# Mutating a minibinder against CheD

The target is the probable chemoreceptor glutamine deamidase CheD from Rheinheimera: MVRPVAPPHVIDMFLQPGEWLIADRDCRIRTLLGSCVSFTCWHAAARIGGMTHFLLPAASAAATELAPGRYADSGLSAMLSDLEKLGLKKNQLQVKIFGGACMFSGKIAQTRQIGQQNIAAARQLIVHHGLNCVAEHVGGFHHRNLIFEVWSGQVWLKQVKND

The starting design is an 83-residue minibinder: NELDEEKAEEIKAAALKLLSALKNFAEALLKGEYDGEDEYDVDNEYVRAIDREFENVRDAVEEFAEKLEEYGLEVPEYFLILF

The predicted pose of the binder on its target:
């Protein structure tokens, strides 16, 4: 099988916490994940993708309306809605989830488990929306650098380890 | 909750280290021009610089949280979820 070739002029984007992006085949999206989780969504025929970077599973309705990308449900829903406006149905997407590390070693890290809460929320939302989740790389004790190539649908990943 | 002057200064020092680490991390993100020509090397000097500054942020968060806990203060959750 022949993989799609990178475009001649790649547009690089960095996805900040609480954001989501829709991008076409000219784009490559980078992010850095600690306890936060990203969904990647990829429509193979269109070579269009979406990516989230959410911080917490949920919040109040007011907080969610102010910053929907910060929360698992509202961030995913916003991205899926944007893709649907482009004619891309959620059952046509290849979905992956990444992140949810437990980076802190003290007592607070042992009791909070924010990364695991985000992973659980992501998995529940995959079931709720009937999404085709084709890969996971979640948990552990170190942050992740991600690169999402929208032209190929591939996600390149480095999970950094401390000395 | 009453803190003596020494404890307050230790908390301020940890908070300032965190602010400095966040600034340095933001500068690494902005200073590094990702050269798309070699494209997908997730282990290059730009990525290593970002990783180094991010590790400084994590360590500063941990130090700040430990000082707050040591003095019986609640650690705000948003410091634990920056990324």
């Amino acid at each position: 099988m022949v993989r799609p070739v990178a475009p001649p002029h790649v547009i690089d984007m960095f996805l900040q916490p609480g954001e989501w992006l829709i991008a076409d085949r000219d784009c490559r999206i980078r992010t850095l994940l600690g306890s936060c989780v990203s969904f990647t969504c990829w429509h193979a025929a269109a070579r269009i993708g979406g990516m989230t970077h959410f911080l917490l599973p949920a919040a109040s309705a007011a907080a969610t309306e102010l910053a929907p990308g910060r929360y698992a449900d509202s961030g995913l829903s916003a991205m899926l809605s944007d893709l649907e406006k482009l004619g891309l149905k959620k059952n046509q997407l290849q979905v992956k989830i990444f992140g949810g590390a437990c980076m802190f070693s003290g007592k607070i890290a042992q009791t909070r488990q924010i990364g695991q809460q985000n992973i659980a929320a992501a998995r529940q939302l995959i079931v709720h929306h009937g999404l085709n989740c084709v890969a996971e790389h979640v948990g552990g004790f170190h942050h992740r650098n991600l690169i999402f190539e929208v032209w190929s649908g591939q996600v390149w990943l480095k999970q950094v380890k401390n000395d | 909750n009453e803190l003596d002057e020494e404890k307050a200064e230790e908390i301020k020092a940890a908070a300032l280290k965190l602010l400095s680490a966040l600034k340095n991390f933001a500068e690494a993100l902005l200073k590094g021009e990702y050269d798309g020509e070699d494209e997908y090397d997730v282990d290059n000097e730009y990525v290593r610089a970002i990783d180094r500054e991010f590790e400084n942020v994590r360590d500063a968060v941990e130090e700040f949280a430990e000082k707050l806990e040591e003095y019986g203060l609640e650690v705000p959750e948003y410091f634990l979820i920056l990324f």

The site spans a set of strands and the neighboring loops and helices. On the strands, the target offers hydrophobic Phe14, Leu32 and Ile147 beside polar Asn145 and Lys158. The binder's second helix lies against target Phe104, its third meets Leu55, Leu56 and Ile114, and its C-terminus pairs with the target backbone from Gly34 to Cys36.

All structures and effects on binding here are a model's predictions, presumably reasonable but not measured. Each round mutates the working design, the best one so far, and is compared with it.

## Round 1: Phe83His

The binder's terminal Phe83 rests against target Pro17 and Leu32, with backbone hydrogen bonds to Gly34, Ser35 and Cys36. Histidine is predicted to be severely damaging, and the complex can no longer be modelled reliably. The smaller, more polar ring probably anchors the terminus less well. The mutation is dropped.

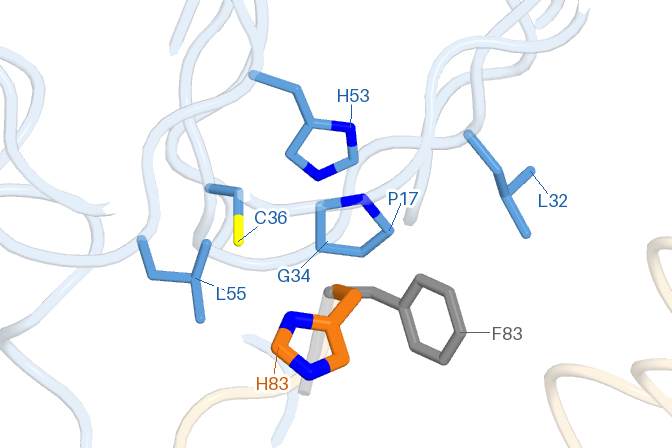
Phe83His, with the old side chain in gray, the new one in orange and target residues, including Pro17, Leu32 and Gly34, in blue. The close-ups each come from a single predicted structure, whose polar contacts are dashed; the text counts only contacts that most of the models share.

## Round 2: Ile81Gln

Ile81, in the binder's third helix, touches target Leu55, Leu56 and Ile114. The predicted effect of glutamine is negative, so isoleucine stays. Gln81 loses target Leu55, and binder Phe83 loses target Pro17. An amide seems a poor match for this hydrophobic patch.

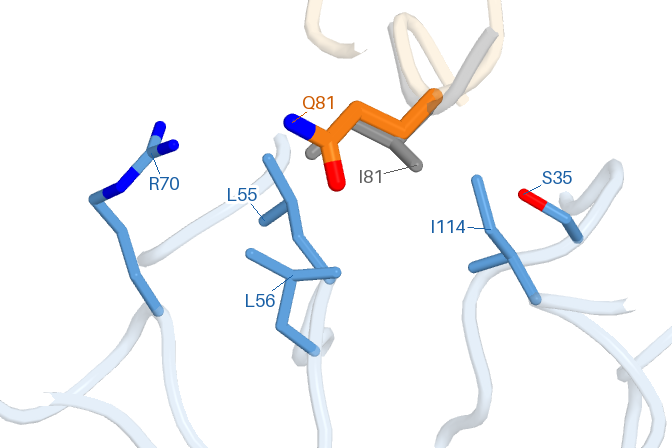
Ile81Gln beside target Leu55, Leu56 and Ile114.

## Round 3: Leu29Ile/Phe54Trp/Val75Tyr

Leu29 contacts target Phe14, and Phe54 sits against target Leu32, Met103 and His143. Val75 touches target Ile108 and hydrogen-bonds through its backbone to Arg112. The combination is predicted to diminish binding sharply and is discarded. No dependable binding geometry emerges. The larger aromatics may crowd the interface, but no single mutation can be blamed.

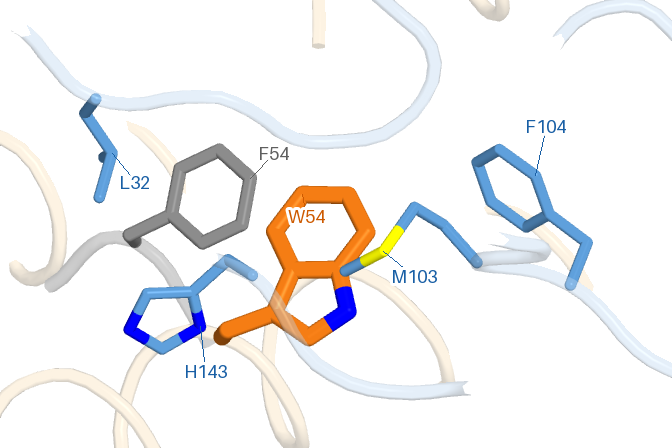
Phe54Trp with target Leu32, Met103, Phe104 and His143.

## Round 4: Asp51His/Leu80Trp/Ile81Leu

Asp51, in the second helix, hydrogen-bonds to target His143 and Asn145, forms a salt bridge with Lys158 and touches Val160. Leu80 lies against target Phe104, Ile108, Arg112 and Ile114, next to Ile81 on its hydrophobic patch. The predicted effect is strongly negative, and the set is rejected. The binder's placement becomes uncertain; losing the charge at 51 or adding bulk at 80 could contribute.

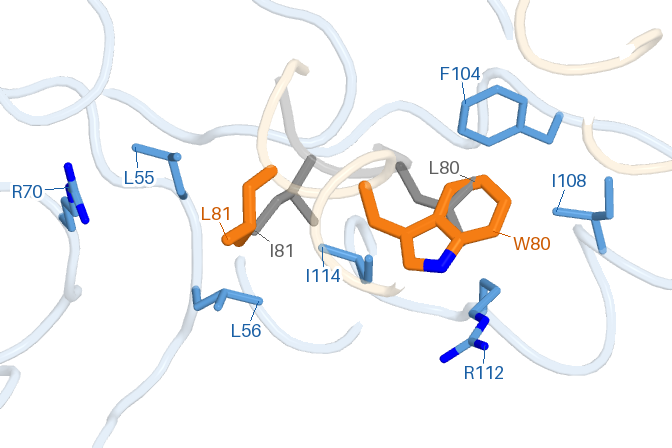
Leu80Trp/Ile81Leu among target Leu55, Leu56, Phe104, Ile108 and Ile114.

## Round 5: Phe25Leu/Val47Thr/Ile81Gln

Phe25 contacts target Leu32, Val47 grazes target Arg30, Asn145 and Lys158, and Ile81 covers its patch as before. These mutations are predicted to be tolerated, but bring no gain and are not kept. Leu25 still reaches target Leu32, now joined by binder Ile50. Thr47 stays peripheral, and Gln81 retains only target Leu56. Since Ile81Gln alone is unfavorable, one or both companions apparently offset it.

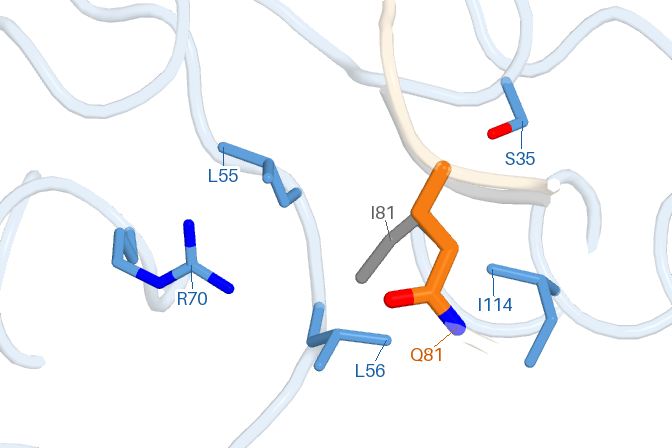
Ile81Gln near target Ser35, Leu55, Leu56 and Ile114.

## Round 6: Ile81Ala

The isoleucine facing target Leu55, Leu56 and Ile114 is cut back to a methyl group. This is predicted to boost binding, and Ala81 enters the working design. Alanine keeps the same partners, while binder Tyr40 gains a hydrogen bond to target Glu149 and binder Glu69 a salt bridge to target Arg112. Binder Phe83 leaves target Leu32. A small nonpolar side chain may let the whole binder settle differently while still covering the patch.

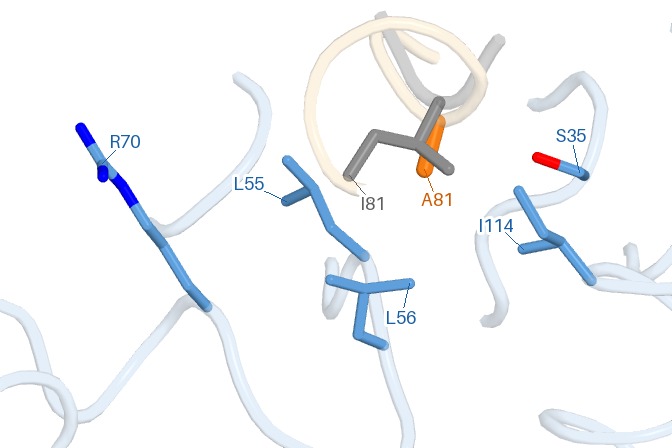
Ile81Ala facing target Leu55, Leu56 and Ile114.

## Round 7: Glu37Arg

Glu37, in the first helix, only brushes target Arg28. The charge reversal is predicted to be tolerated, with no advantage, and is not retained. Arg37 finds no lasting partner, which suggests that this position contributes little directly.

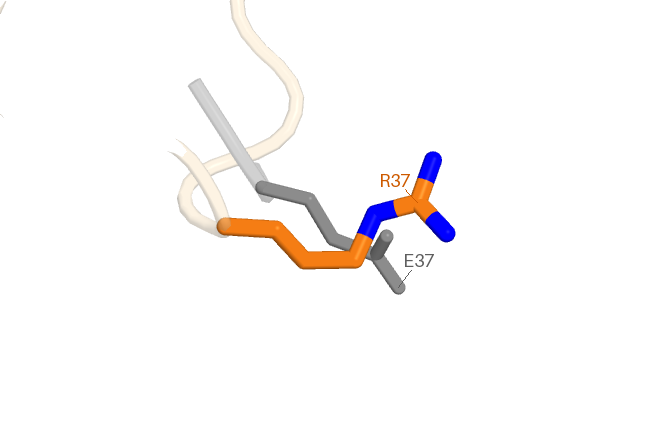
Glu37Arg, with no target residue near enough to draw.

## Round 8: Glu77Tyr

Glu77, in the third helix, leans on target Leu56 and Ile114. The predicted effect of tyrosine is neutral, and glutamate stays. The ring meets the same residues, so either side chain seems to supply enough nonpolar surface here.

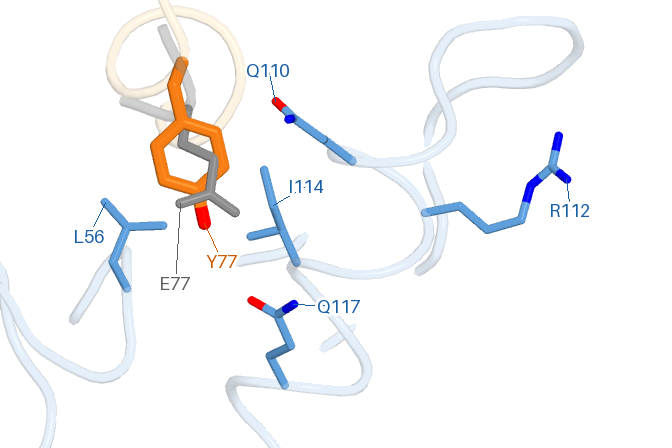
Glu77Tyr beside target Leu56, Arg112 and Ile114.

## Round 9: Glu33Phe

Glu33, in the first helix, has no persistent contact with the target. Phenylalanine is predicted to be advantageous and is carried forward. Its ring lies on target Asp12, Met13 and Phe14. In the nearby binder loop, Asp41 gains a backbone hydrogen bond to target Arg30, and Val42 picks up target Ile147 and Trp156. The benefit may come from this added packing, or from removing a negative charge near target Asp12.

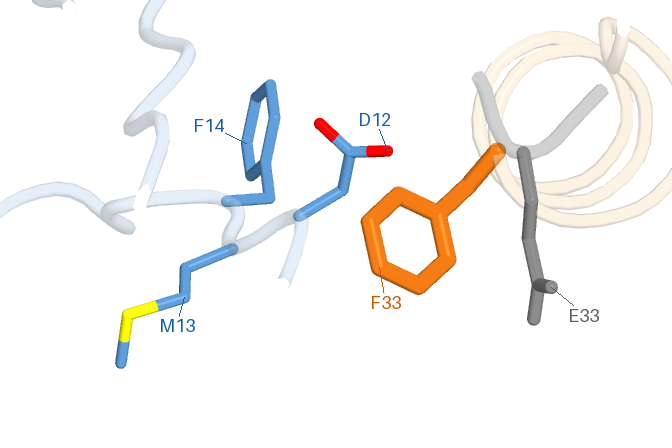
Glu33Phe with target Asp12, Met13 and Phe14.

## Round 10: Asp51Tyr

Asp51 ties together target His143, Asn145 and Lys158 and touches Val160. Tyrosine is predicted to diminish binding greatly, so aspartate remains. Tyr51 contacts target Leu32, His143, Asn145 and Val160 and hydrogen-bonds to the Lys158 backbone. However, the salt bridge and original hydrogen bonds vanish, as do the loop contacts just gained. Extra packing apparently cannot replace the carboxylate.

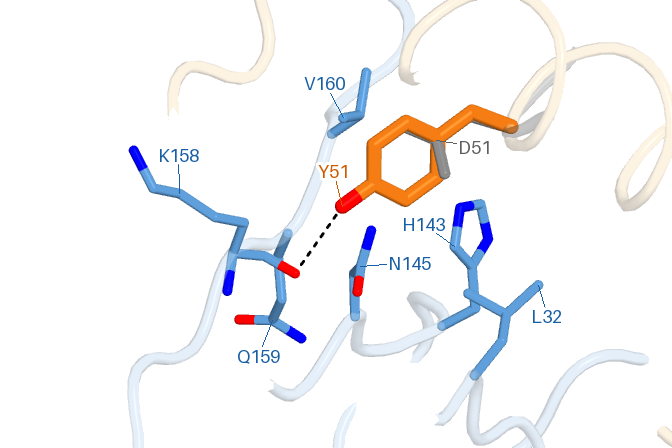
Asp51Tyr among target Leu32, His143, Asn145, Lys158 and Val160.

## Round 11: Glu37Gln/Val42Ile/Glu62Gln

Glu37 now has no regular partner, while Val42 sits on target Ile147, Trp156, Leu157 and Lys158. Glu62, in the second helix, touches target Phe104 and hydrogen-bonds to the backbone of Ser105 and Gly106. The predicted effect is positive, and all three mutations join the working design.

Ile42 extends valine's footprint to target Asn145 and Leu146. Gln62 keeps target Phe104 and the Ser105 backbone bond, and Gln37 remains unengaged. Fuller packing by isoleucine's extra carbon is a plausible reason, though it cannot be separated from the removal of two negative charges.

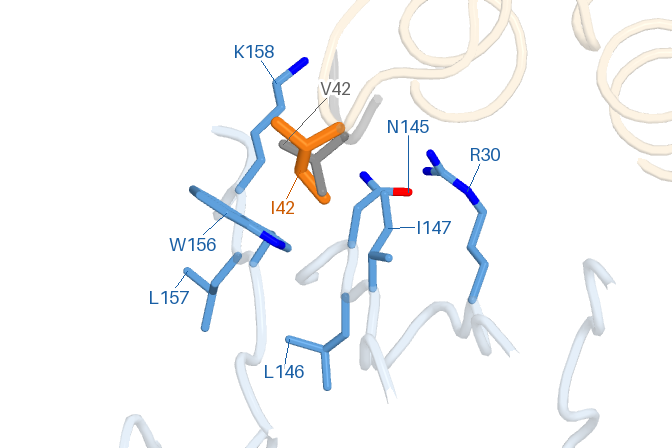
Val42Ile against target Asn145, Leu146, Ile147, Trp156, Leu157 and Lys158.

## Round 12: Ile42Lys/Ala81Leu/Phe83Glu

Ile42 covers that strand surface, and Ala81 meets target Leu55, Leu56 and Ile114. Phe83 by now rests on target Phe104 and pairs with the Ser35 backbone. Together the mutations are predicted to be highly damaging, and none is kept. Lys42 makes only a backbone hydrogen bond to target Lys158, Leu81 loses target Leu55, and Glu83 shifts to target Pro17 and Gly34. Putting charges at hydrophobic anchors is the likely problem, although each mutation's share is unknown.

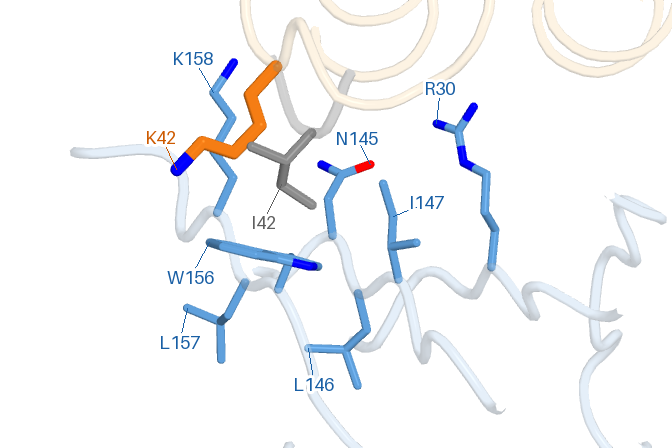
Ile42Lys beside target Ile147, Trp156 and Lys158.

## Round 13: Asp51Phe

Asp51 still bonds to target His143, Asn145 and Lys158. Phenylalanine has a negative predicted effect and is set aside. It touches target His143 and Val160 but offers neither a charge nor side-chain hydrogen bonds. As with tyrosine, losing the polar network probably accounts for the cost.

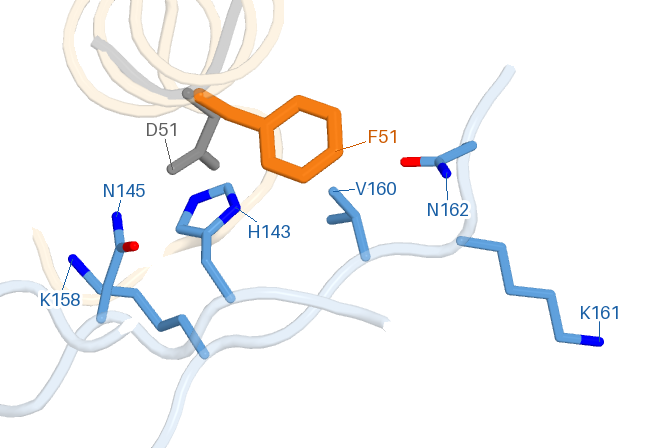
Asp51Phe with target His143, Asn145, Lys158 and Val160.

## Round 14: Phe83Arg

Phe83 holds the terminus against target Phe104 and Ser35. Arginine is predicted to diminish binding, leaving the working design unchanged. It merely skims target Gly34, Ser35, Met103 and Phe104, and the backbone pairing is gone. A hydrophobic ring may be what holds the main chain in register.

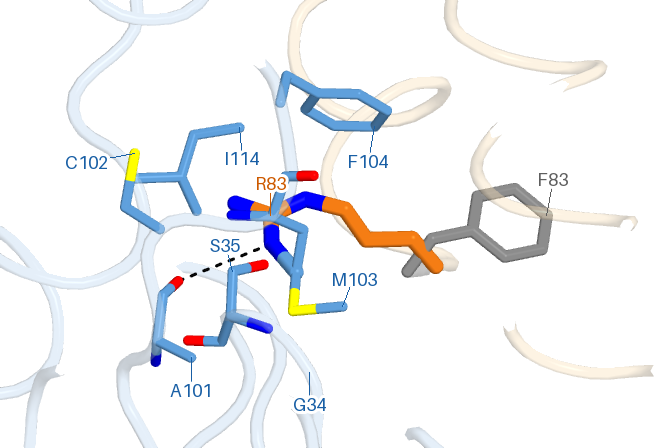
Phe83Arg near target Gly34, Ser35, Met103 and Phe104.

## Round 15: Asp43Tyr

Asp43, in the binder loop, lies against target Lys158 and forms a salt bridge with it. Tyrosine is predicted to be damaging and is not adopted. It turns to target Arg30 and Ile147, while binder Asp41 loses its backbone bond to that arginine. The salt bridge probably helps position the loop.

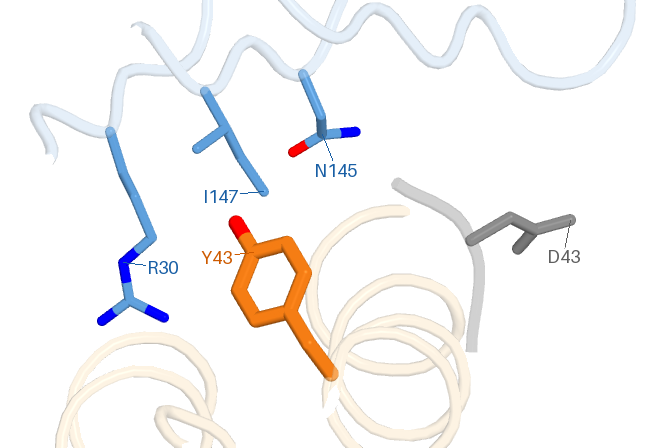
Asp43Tyr with target Arg30, Asn145 and Ile147, the old binder superimposed on the new pose.

## The resulting design

The best design overall carries Glu33Phe/Glu37Gln/Val42Ile/Glu62Gln/Ile81Ala: NELDEEKAEEIKAAALKLLSALKNFAEALLKGFYDGQDEYDIDNEYVRAIDREFENVRDAVQEFAEKLEEYGLEVPEYFLALF

It is predicted to bind far better than the start, with a confidently modelled interface. Phe33 is no longer among the steady contacts in this model, so its packing in round 9 is a tentative explanation for that gain.

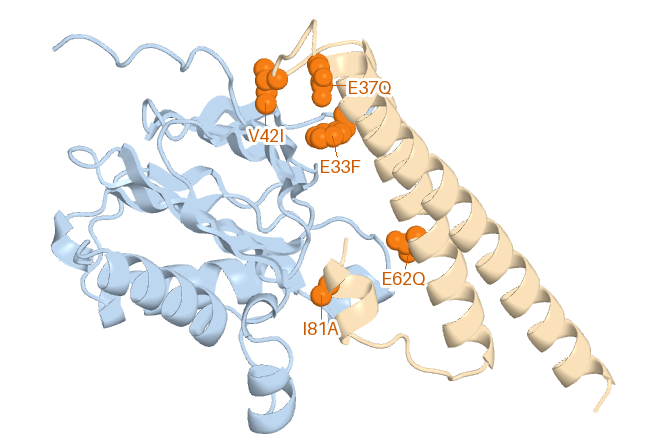
The final complex, with the target in pale blue, the binder in pale orange and side chains that differ from the start as orange spheres.

## What CheD wants from a binder

The predictions favor aspartates at binder positions 43 and 51 around target Lys158, with Asp51 also bonding to target His143 and Asn145. They favor a branched hydrophobic residue at 42 on the strands, a small nonpolar one at 81, and phenylalanine at 33 and at the terminal position 83.

Binder Phe25, Leu29, Phe54 and Leu80 supply further hydrophobic contact, and Gln62 bonds to the target backbone, though none of these positions is tested alone. Positions 37 and 77 appear permissive.

The predictions argue against aromatics in place of either aspartate, polar or charged residues at 83, and glutamine on its own at 81. Lysine at 42 and tryptophan at 54 or 80 are also suspect, but only on the evidence of combined mutations.